Side-chain swaps in a minibinder against a Rhizobiaceae helix-turn-helix protein

The target was an HTH cro/C1-type domain-containing protein from Rhizobiaceae, possibly just one domain of the full protein. Its site combined a helix near the start of the chain with an exposed strand and the neighboring loops.

The target sequence: MLIAPSTILKAAREFLGLSQDQVEALLGISRKTVQRVERGDPVIEHYVLRLQLFYEENGIEFVPPANEKGWGIFNHNTRDDPLRLNRLPEVKTERKKMRKPVEKALTEKW

The starting minibinder, 70 residues long: MTADEFLDKVFAFFRRHPELLRSSSIYIEIDKNEDGTAIGRVIVAEGGEVTEYTADEYLALMERLDAEAQ

Predicted starting complex, target first:
């Protein structure tokens, strides 16, 4: 699992409409730690991985560099709701039966 | 313009127009030139239509859409 850059991690939070305080409330990661992650300051890798997993569970897809391209971030939040994270178990109801291939999403409909 | 500056403008735009986040799926790819300026693209999918913008094109689009919302 590749660690996304600070600018991409900030973009993930911004896509979900969350403040740093709201991330702290949801994950138990201090606001200062979130801020340090987003500034690119040294932080224990475990905290960054917890943030990435949380964002991915909520409709964010991180796209690592390939073929000299930079990092990408995909917001799948067509069902995004400013209050949906107060109902986190409800937003994580999707089955794994359907594939959601990144390449197909980028080329077929996009 | 730096990647951070570009993204700040994009998310400020989405704060002014939150309905666009709810109506579209959005991909942003950011890279940096050797001089630190951003190279990137934005791909927007809405209703089965997919449109690709360079960073400069998306900046111009945001300006036009802000003006139309007035």
């Amino acid at each position: 699992m590749l660690i996304a850059p600070s600018t991409i991690l900030k973009a993930a939070r911004e896509f979900l409409g969350l403040s740093q305080d709201q991330v702290e409330a949801l994950l138990g990661i201090s606001r200062k730690t979130v801020q340090r992650v987003e500034r690119g300051d040294p932080v224990i890798e475990h905290y960054v991985l917890r943030l990435q997993l949380f964002y991915e569970e909520n409709g964010i897809e991180f796209v690592p560099p390939a073929n000299e391209k930079g990092w990408g971030i995909f917001n799948h939040n067509t069902r995004d709701d400013p209050l949906r994270l107060n109902r986190l178990p409800e937003v994580k109801t999707e089955r794994k039966k359907m594939r959601k291939p990144v390449e197909k999403a980028l080329t077929e409909k996009w | 313009m730096t990647a951070d500056e570009f993204l700040d403008k994009v998310f400020a735009f989405f704060r002014r127009h939150p309905e666009l986040l709810r109506s579209s799926s959005i991909y942003i790819e950011i890279d940096k030139n050797e001089d630190g300026t951003a190279i990137g693209r934005v791909i927007v999918a809405e209703g089965g239509e997919v449109t690709e913008y360079t960073a400069d094109e998306y900046l111009a689009l945001m300006e036009r859409l802000d003006a139309e919302a007035q």

All structures here were models, and every effect on binding was predicted from them rather than measured. At the start, the binder's first helix lay against the target's helix from Thr7 to Phe15, while its first strand made backbone hydrogen bonds with the target's Trp71, Ile73 and Asn75. Each mutant was made from the best design so far, the incumbent, and compared with it. Swaps always refer to binder residues.

We begin with Phe11→Tyr + Ile28→Met. Phe11 had rested on the target's Ala11, Glu14 and Phe15, and Ile28 had touched that same Phe15 while pairing with the target's Ile73. Predicted binding was sharply reduced. The binder settled elsewhere, with Tyr11 hydrogen-bonded to the target's Gln52 and Glu56, and Met28 against its Glu45. The swaps may have spoiled the original fit, though their shares could not be separated.

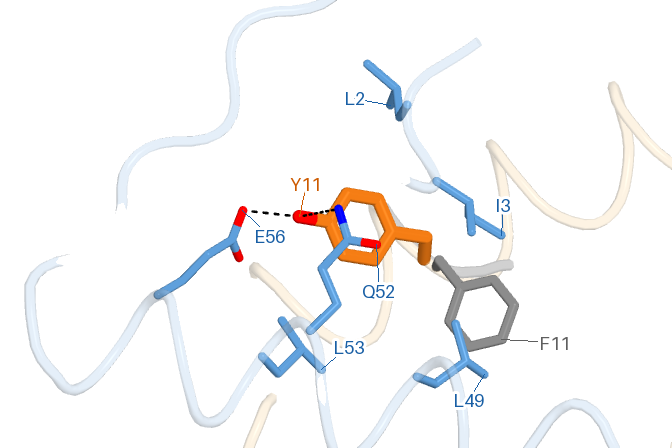
Phe11→Tyr near the target's Leu49, Gln52, Leu53 and Glu56, with the old binder overlaid on the new pose, the old side chain gray, the new one orange and target residues blue. Each close-up shows one of several predicted models, with close polar atoms joined by dashes; the text follows the consensus of the predictions, so the two can differ.

Lys32→Pro changed a loop residue that had no lasting contact with the target. It was predicted to improve binding, and this mutant became the incumbent. Pro32 nestled against the target's Glu68, Lys69 and Gly70, and the binder's Leu7 gained contact with the target's Ala11. Proline restricts the backbone, so it probably steadied the end of the strand while offering a compact surface to the target's loop.

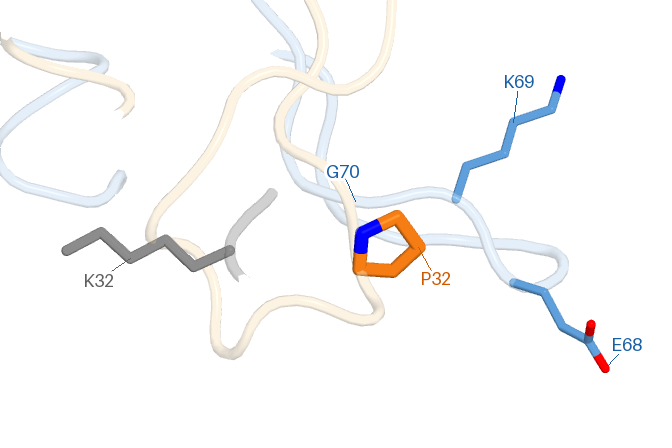
Lys32→Pro beside the target's Glu68, Lys69 and Gly70, with the old binder overlaid on the new pose.

In Phe11→Tyr + Ser23→Arg, one swap altered the ring lying on the target's helix, and the other a serine that only grazed the target's Asn77. Predicted binding fell steeply. Tyr11 kept the old contacts and hydrogen-bonded to the backbone of the target's Ala11, while Arg23 remained peripheral. The contacts did not explain the loss; burying a hydroxyl may have been costly, but the arginine could also have contributed.

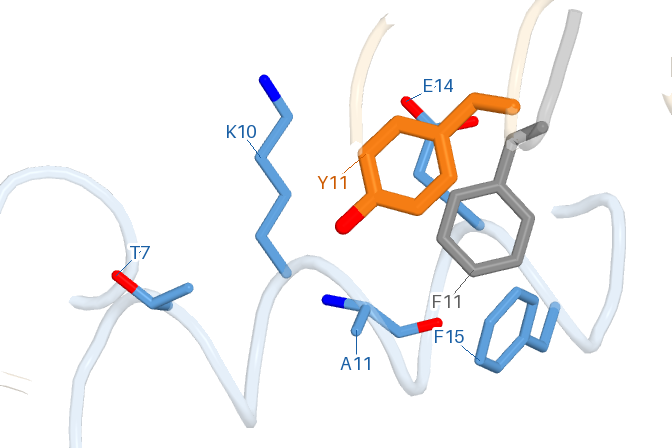
Phe11→Tyr with the target's Thr7, Lys10, Ala11, Glu14 and Phe15.

Phe11→Ala + Ile26→Val shortened two side chains that both touched the target's Phe15. The pair was predicted to impair binding severely. In a shifted pose, neither reached that ring, and the binder's Leu21 lost it too, although Val26 kept its backbone bond to the target's Asn75. Together the swaps seemed to hollow out a hydrophobic cluster.

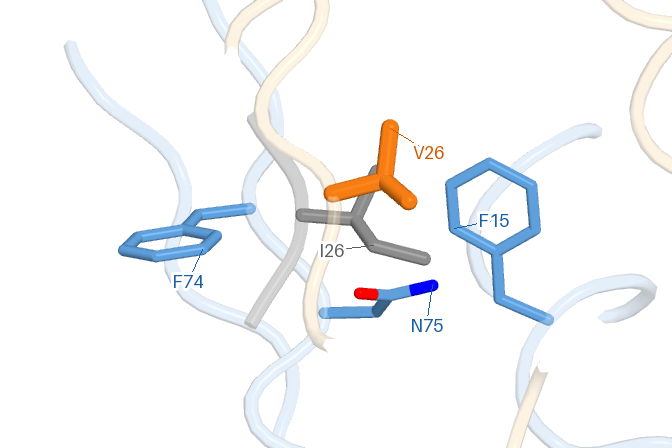
Ile26→Val with the target's Phe15, Phe74 and Asn75.

Next came Ile28→Leu + Ile39→Phe. Ile28 lay on the target's Phe15, whereas Ile39, in a loop, had no consistent partner on the target. Predicted binding was improved, and both swaps joined Pro32 in the incumbent. Leu28 kept its backbone bond and packed against both Phe15 and Ile73 of the target, and Phe39 reached the target's Ile8. As the pose adjusted, the binder's first helix gained contacts, including a salt bridge from Asp4 to the target's Lys10. Fuller hydrophobic packing was the likely benefit, though this mutant alone could not divide the credit.

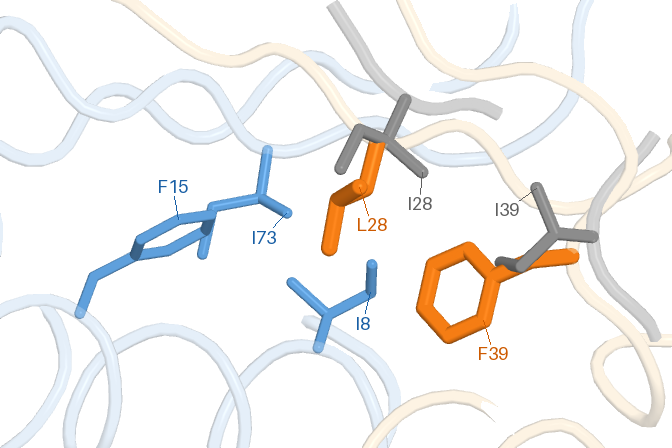
Ile28→Leu + Ile39→Phe with the target's Ile8, Phe15 and Ile73.

Ile26→His + Glu29→Gln replaced two strand residues, which touched the target's Phe15 and Lys69 respectively. Predicted binding was greatly reduced. Both new residues kept those partners, so the contacts alone offered no explanation. Histidine may have been too polar for the cluster, and glutamine gave up a negative charge beside a lysine.

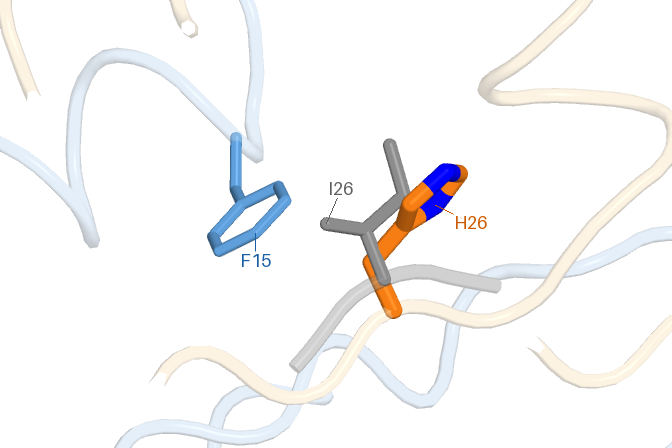
Ile26→His beside the target's Phe15.

Ile26→Tyr + Leu28→Ser changed two residues that leaned on the target's Phe15 and paired with its strand. This was predicted to impair binding badly. No reliable pose emerged, so new contacts could not be assigned. A bulky ring at one position and a small polar group at the other plausibly disrupted the strand's hydrophobic face.

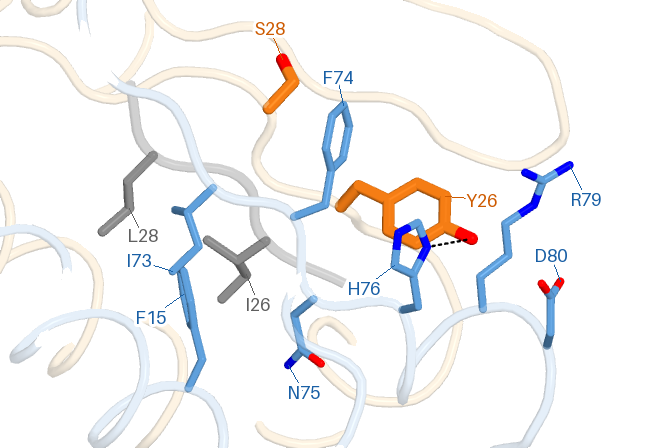
Ile26→Tyr + Leu28→Ser with the target's Phe15, Ile73, Phe74 and Asn75.

With Leu21→Asp + Pro32→Tyr, the swaps fell at opposite ends of the strand. Leu21 had touched the target's Phe15 and made a backbone hydrogen bond to its Asn77, and Pro32 had sat on the target's loop. Predicted binding dropped far below the incumbent's. Neither replacement held on to the target, and the pose moved. Aspartate is a poor partner for an aromatic face, and tyrosine lacks proline's constraint, so either could have mattered.

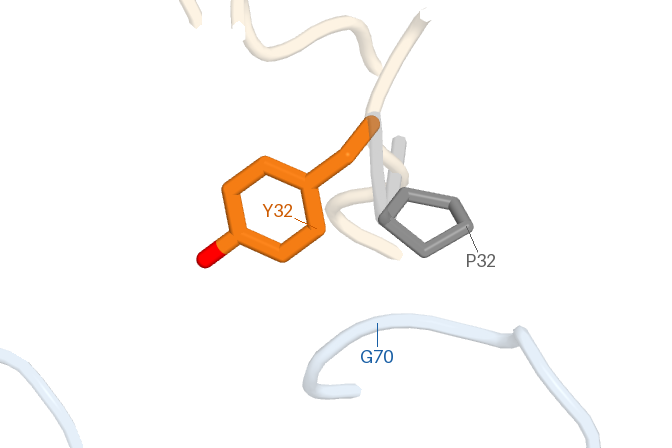
Pro32→Tyr near the target's Gly70, with the old binder overlaid on the new pose.

Glu29→Phe + Pro32→His replaced two residues that met the target's loop at Lys69. Predicted binding was much reduced. Phe29 spread over the target's Val63, Lys69 and Gly72, but His32 found no stable partner, and the binder's first helix lost contacts as the pose shifted. The added aromatic surface apparently did not make up for what the pair removed.

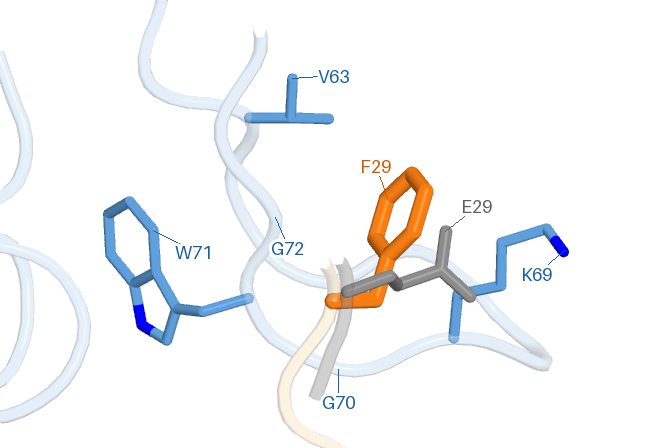
Glu29→Phe with the target's Val63 and its stretch from Lys69 to Gly72.

Phe11→Gly, on its own, removed the side chain covering the target's Ala11, Glu14 and Phe15. It was predicted to impair binding heavily. Gly11 merely brushed the target, the pose moved, and the binder's Phe39 came away from the target's Ile8. The ring thus appeared to hold the wider interface in place, although glycine may also have loosened the binder's helix.

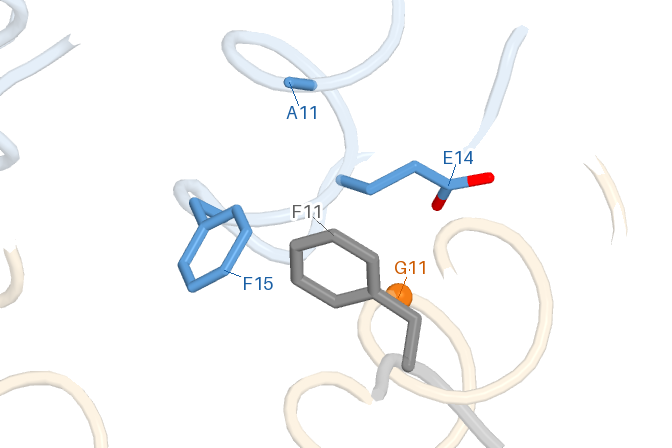
Phe11→Gly with the target's Ala11, Glu14 and Phe15.

Asp8→Met replaced a helix residue that formed a salt bridge with the target's Lys10. Predicted binding was essentially unchanged, and the incumbent stayed. Met8 made no persistent target contact. The bridge seemed dispensable, perhaps because exposed ion pairs contribute little and the binder's Asp4 already paired with the same lysine.

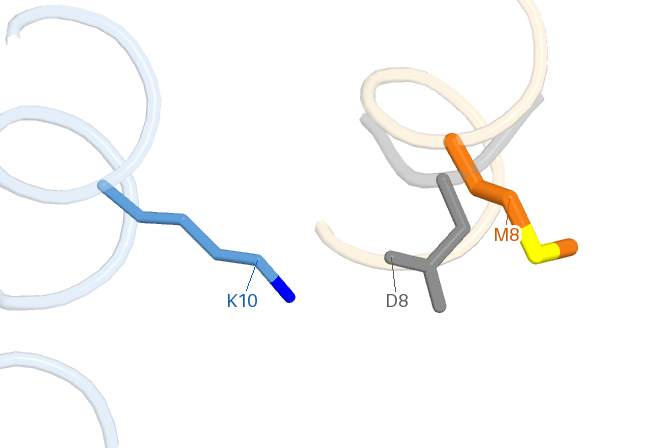
Asp8→Met near the target's Lys10.

Leu21→Arg put a long, charged side chain where leucine had met the target's Phe15 and Asn77. A large reduction in binding was predicted. The pose shifted, and Arg21 skimmed the target from Glu14 to Gly17 without settling firmly. As with aspartate earlier, a charge seemed ill suited to the edge of the hydrophobic cluster.

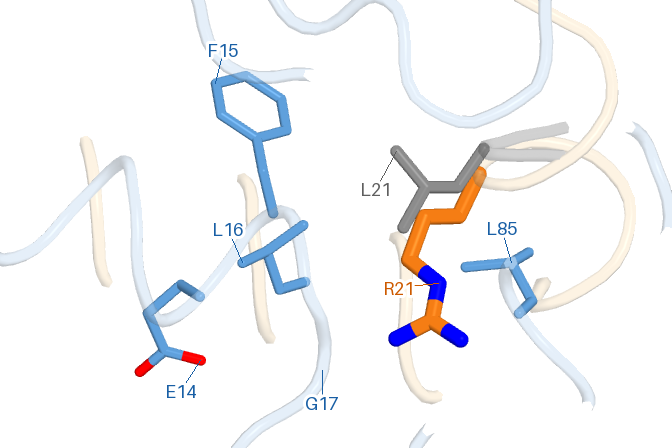
Leu21→Arg with the target's Glu14, Phe15, Leu16 and Gly17, the old binder overlaid on the new pose.

Phe11→His put a smaller, polar ring in the spot over the target's Ala11, Glu14 and Phe15. Predicted binding was strongly reduced. His11 hydrogen-bonded to the target's Glu14 but left the other two, and in the shifted pose the binder's Arg15 lost its salt bridge to that glutamate. A hydrogen bond was apparently a poor exchange for nonpolar packing.

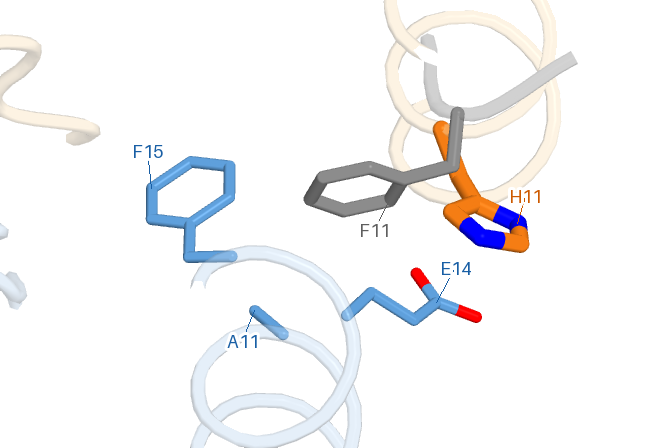
Phe11→His with the target's Ala11, Glu14 and Phe15.

Phe39→Leu trimmed the side chain that reached the target's Ile8. It was predicted to impair binding, plainly though not drastically. Leu39 no longer held that contact, the pose shifted, and the first-helix contacts gained with Leu28 and Phe39 disappeared. Since Leu28 was still present, this supported a contribution from Phe39 itself, probably through its longer reach.

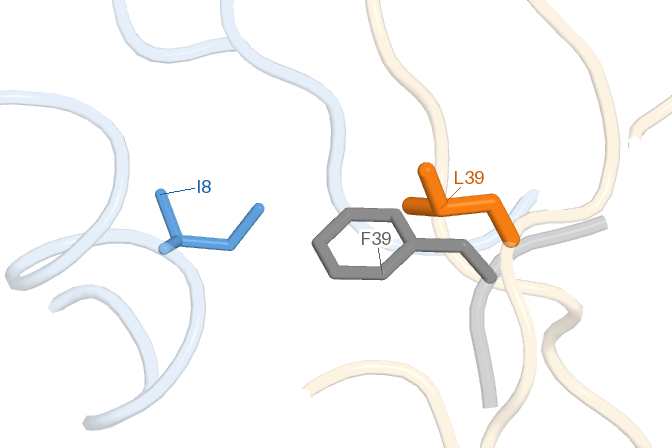
Phe39→Leu near the target's Ile8.

Phe11→Trp enlarged the ring that sat on the target's Ala11, Glu14 and Phe15. Predicted binding was reduced by a wide margin. Trp11 touched the latter two but not the alanine, the pose moved, and the binder's Arg15 lost its salt bridge. Taken with the smaller and more polar replacements, this suggested a space closely matched to phenylalanine.

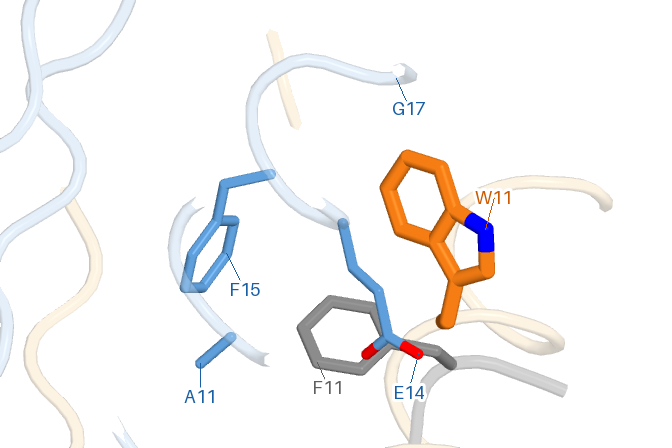
Phe11→Trp with the target's Ala11, Glu14, Phe15 and Gly17.

Glu29→Asp kept the charge but shortened the side chain lying along the target's Lys69. This was predicted to impair binding greatly. Asp29 made only glancing contacts, and as the pose shifted, the binder's Pro32 lost the target's Glu68 and its Phe39 lost the target's Ile8. Charge alone was evidently not enough; glutamate's length, and its better tolerance of a strand, may both have counted.

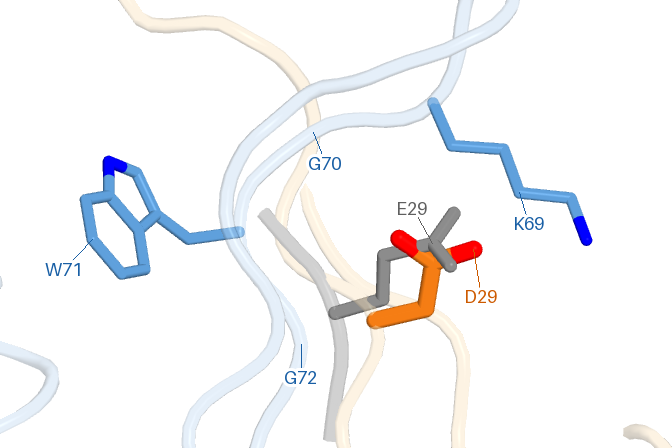
Glu29→Asp with the target's Lys69, Gly70, Trp71 and Gly72.

Phe39→Met + Arg41→Trp replaced the ring on the target's Ile8 and an arginine whose positive charge sat close to the target's Lys69. Predicted binding was far weaker. Neither new residue kept a regular target contact, the pose moved, and the binder's Asp4 and Leu7 left the target's Lys10. Any relief of repulsion seemed outweighed by lost packing, though the tryptophan may have carried its own cost.

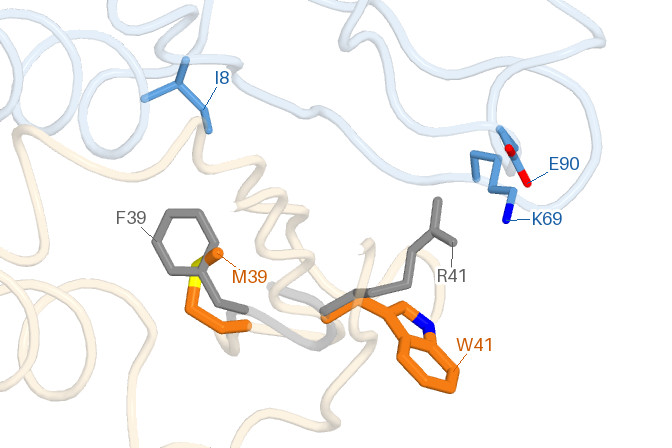
Phe39→Met + Arg41→Trp with the target's Ile8, Lys69 and Glu90.

Leu21→Ile + Glu29→Gln made two conservative changes, at residues touching the target's Phe15 and Lys69 respectively. Predicted binding was very much reduced. Both side chains kept those partners, although the backbone bond from position 21 to the target's Asn77 was gone. Such small differences hardly explained so large a loss. Isoleucine's branching or the missing charge could have been responsible, but neither swap was tried alone.

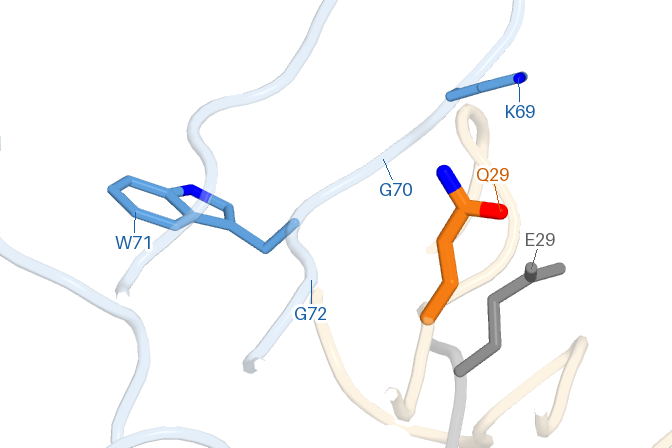
Glu29→Gln with the target's Lys69, Gly70, Trp71 and Gly72.

The best design overall carried Ile28→Leu + Lys32→Pro + Ile39→Phe. It had a confidently modelled interface and was predicted to bind better than the start.

Its sequence: MTADEFLDKVFAFFRRHPELLRSSSIYLEIDPNEDGTAFGRVIVAEGGEVTEYTADEYLALMERLDAEAQ

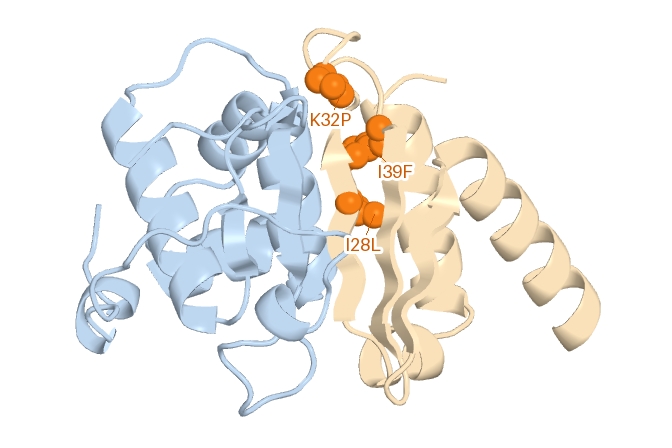
The whole final complex, with the target pale blue, the binder pale orange and the side chains that differ from the start as orange spheres.

What did this target want from a binder? The predictions favored a strand paired with the target's Trp71, Ile73 and Asn75, beside a hydrophobic cluster around its Phe15. That cluster came from the binder's Phe11, Leu21, Ile26 and Leu28. The evidence was strongest for phenylalanine at 11 and leucine at 21, since positions 26 and 28 changed only in pairs. Around the cluster, the predictions favored a rigid proline at binder position 32 against the target's loop, a full-length glutamate at 29 beside its Lys69, and a phenylalanine at 39 to reach its Ile8, while the salt bridge from binder position 8 was expendable. They argued against putting charge or polarity into the cluster, shrinking or enlarging the ring at 11, and shortening the side chains at 29 or 39.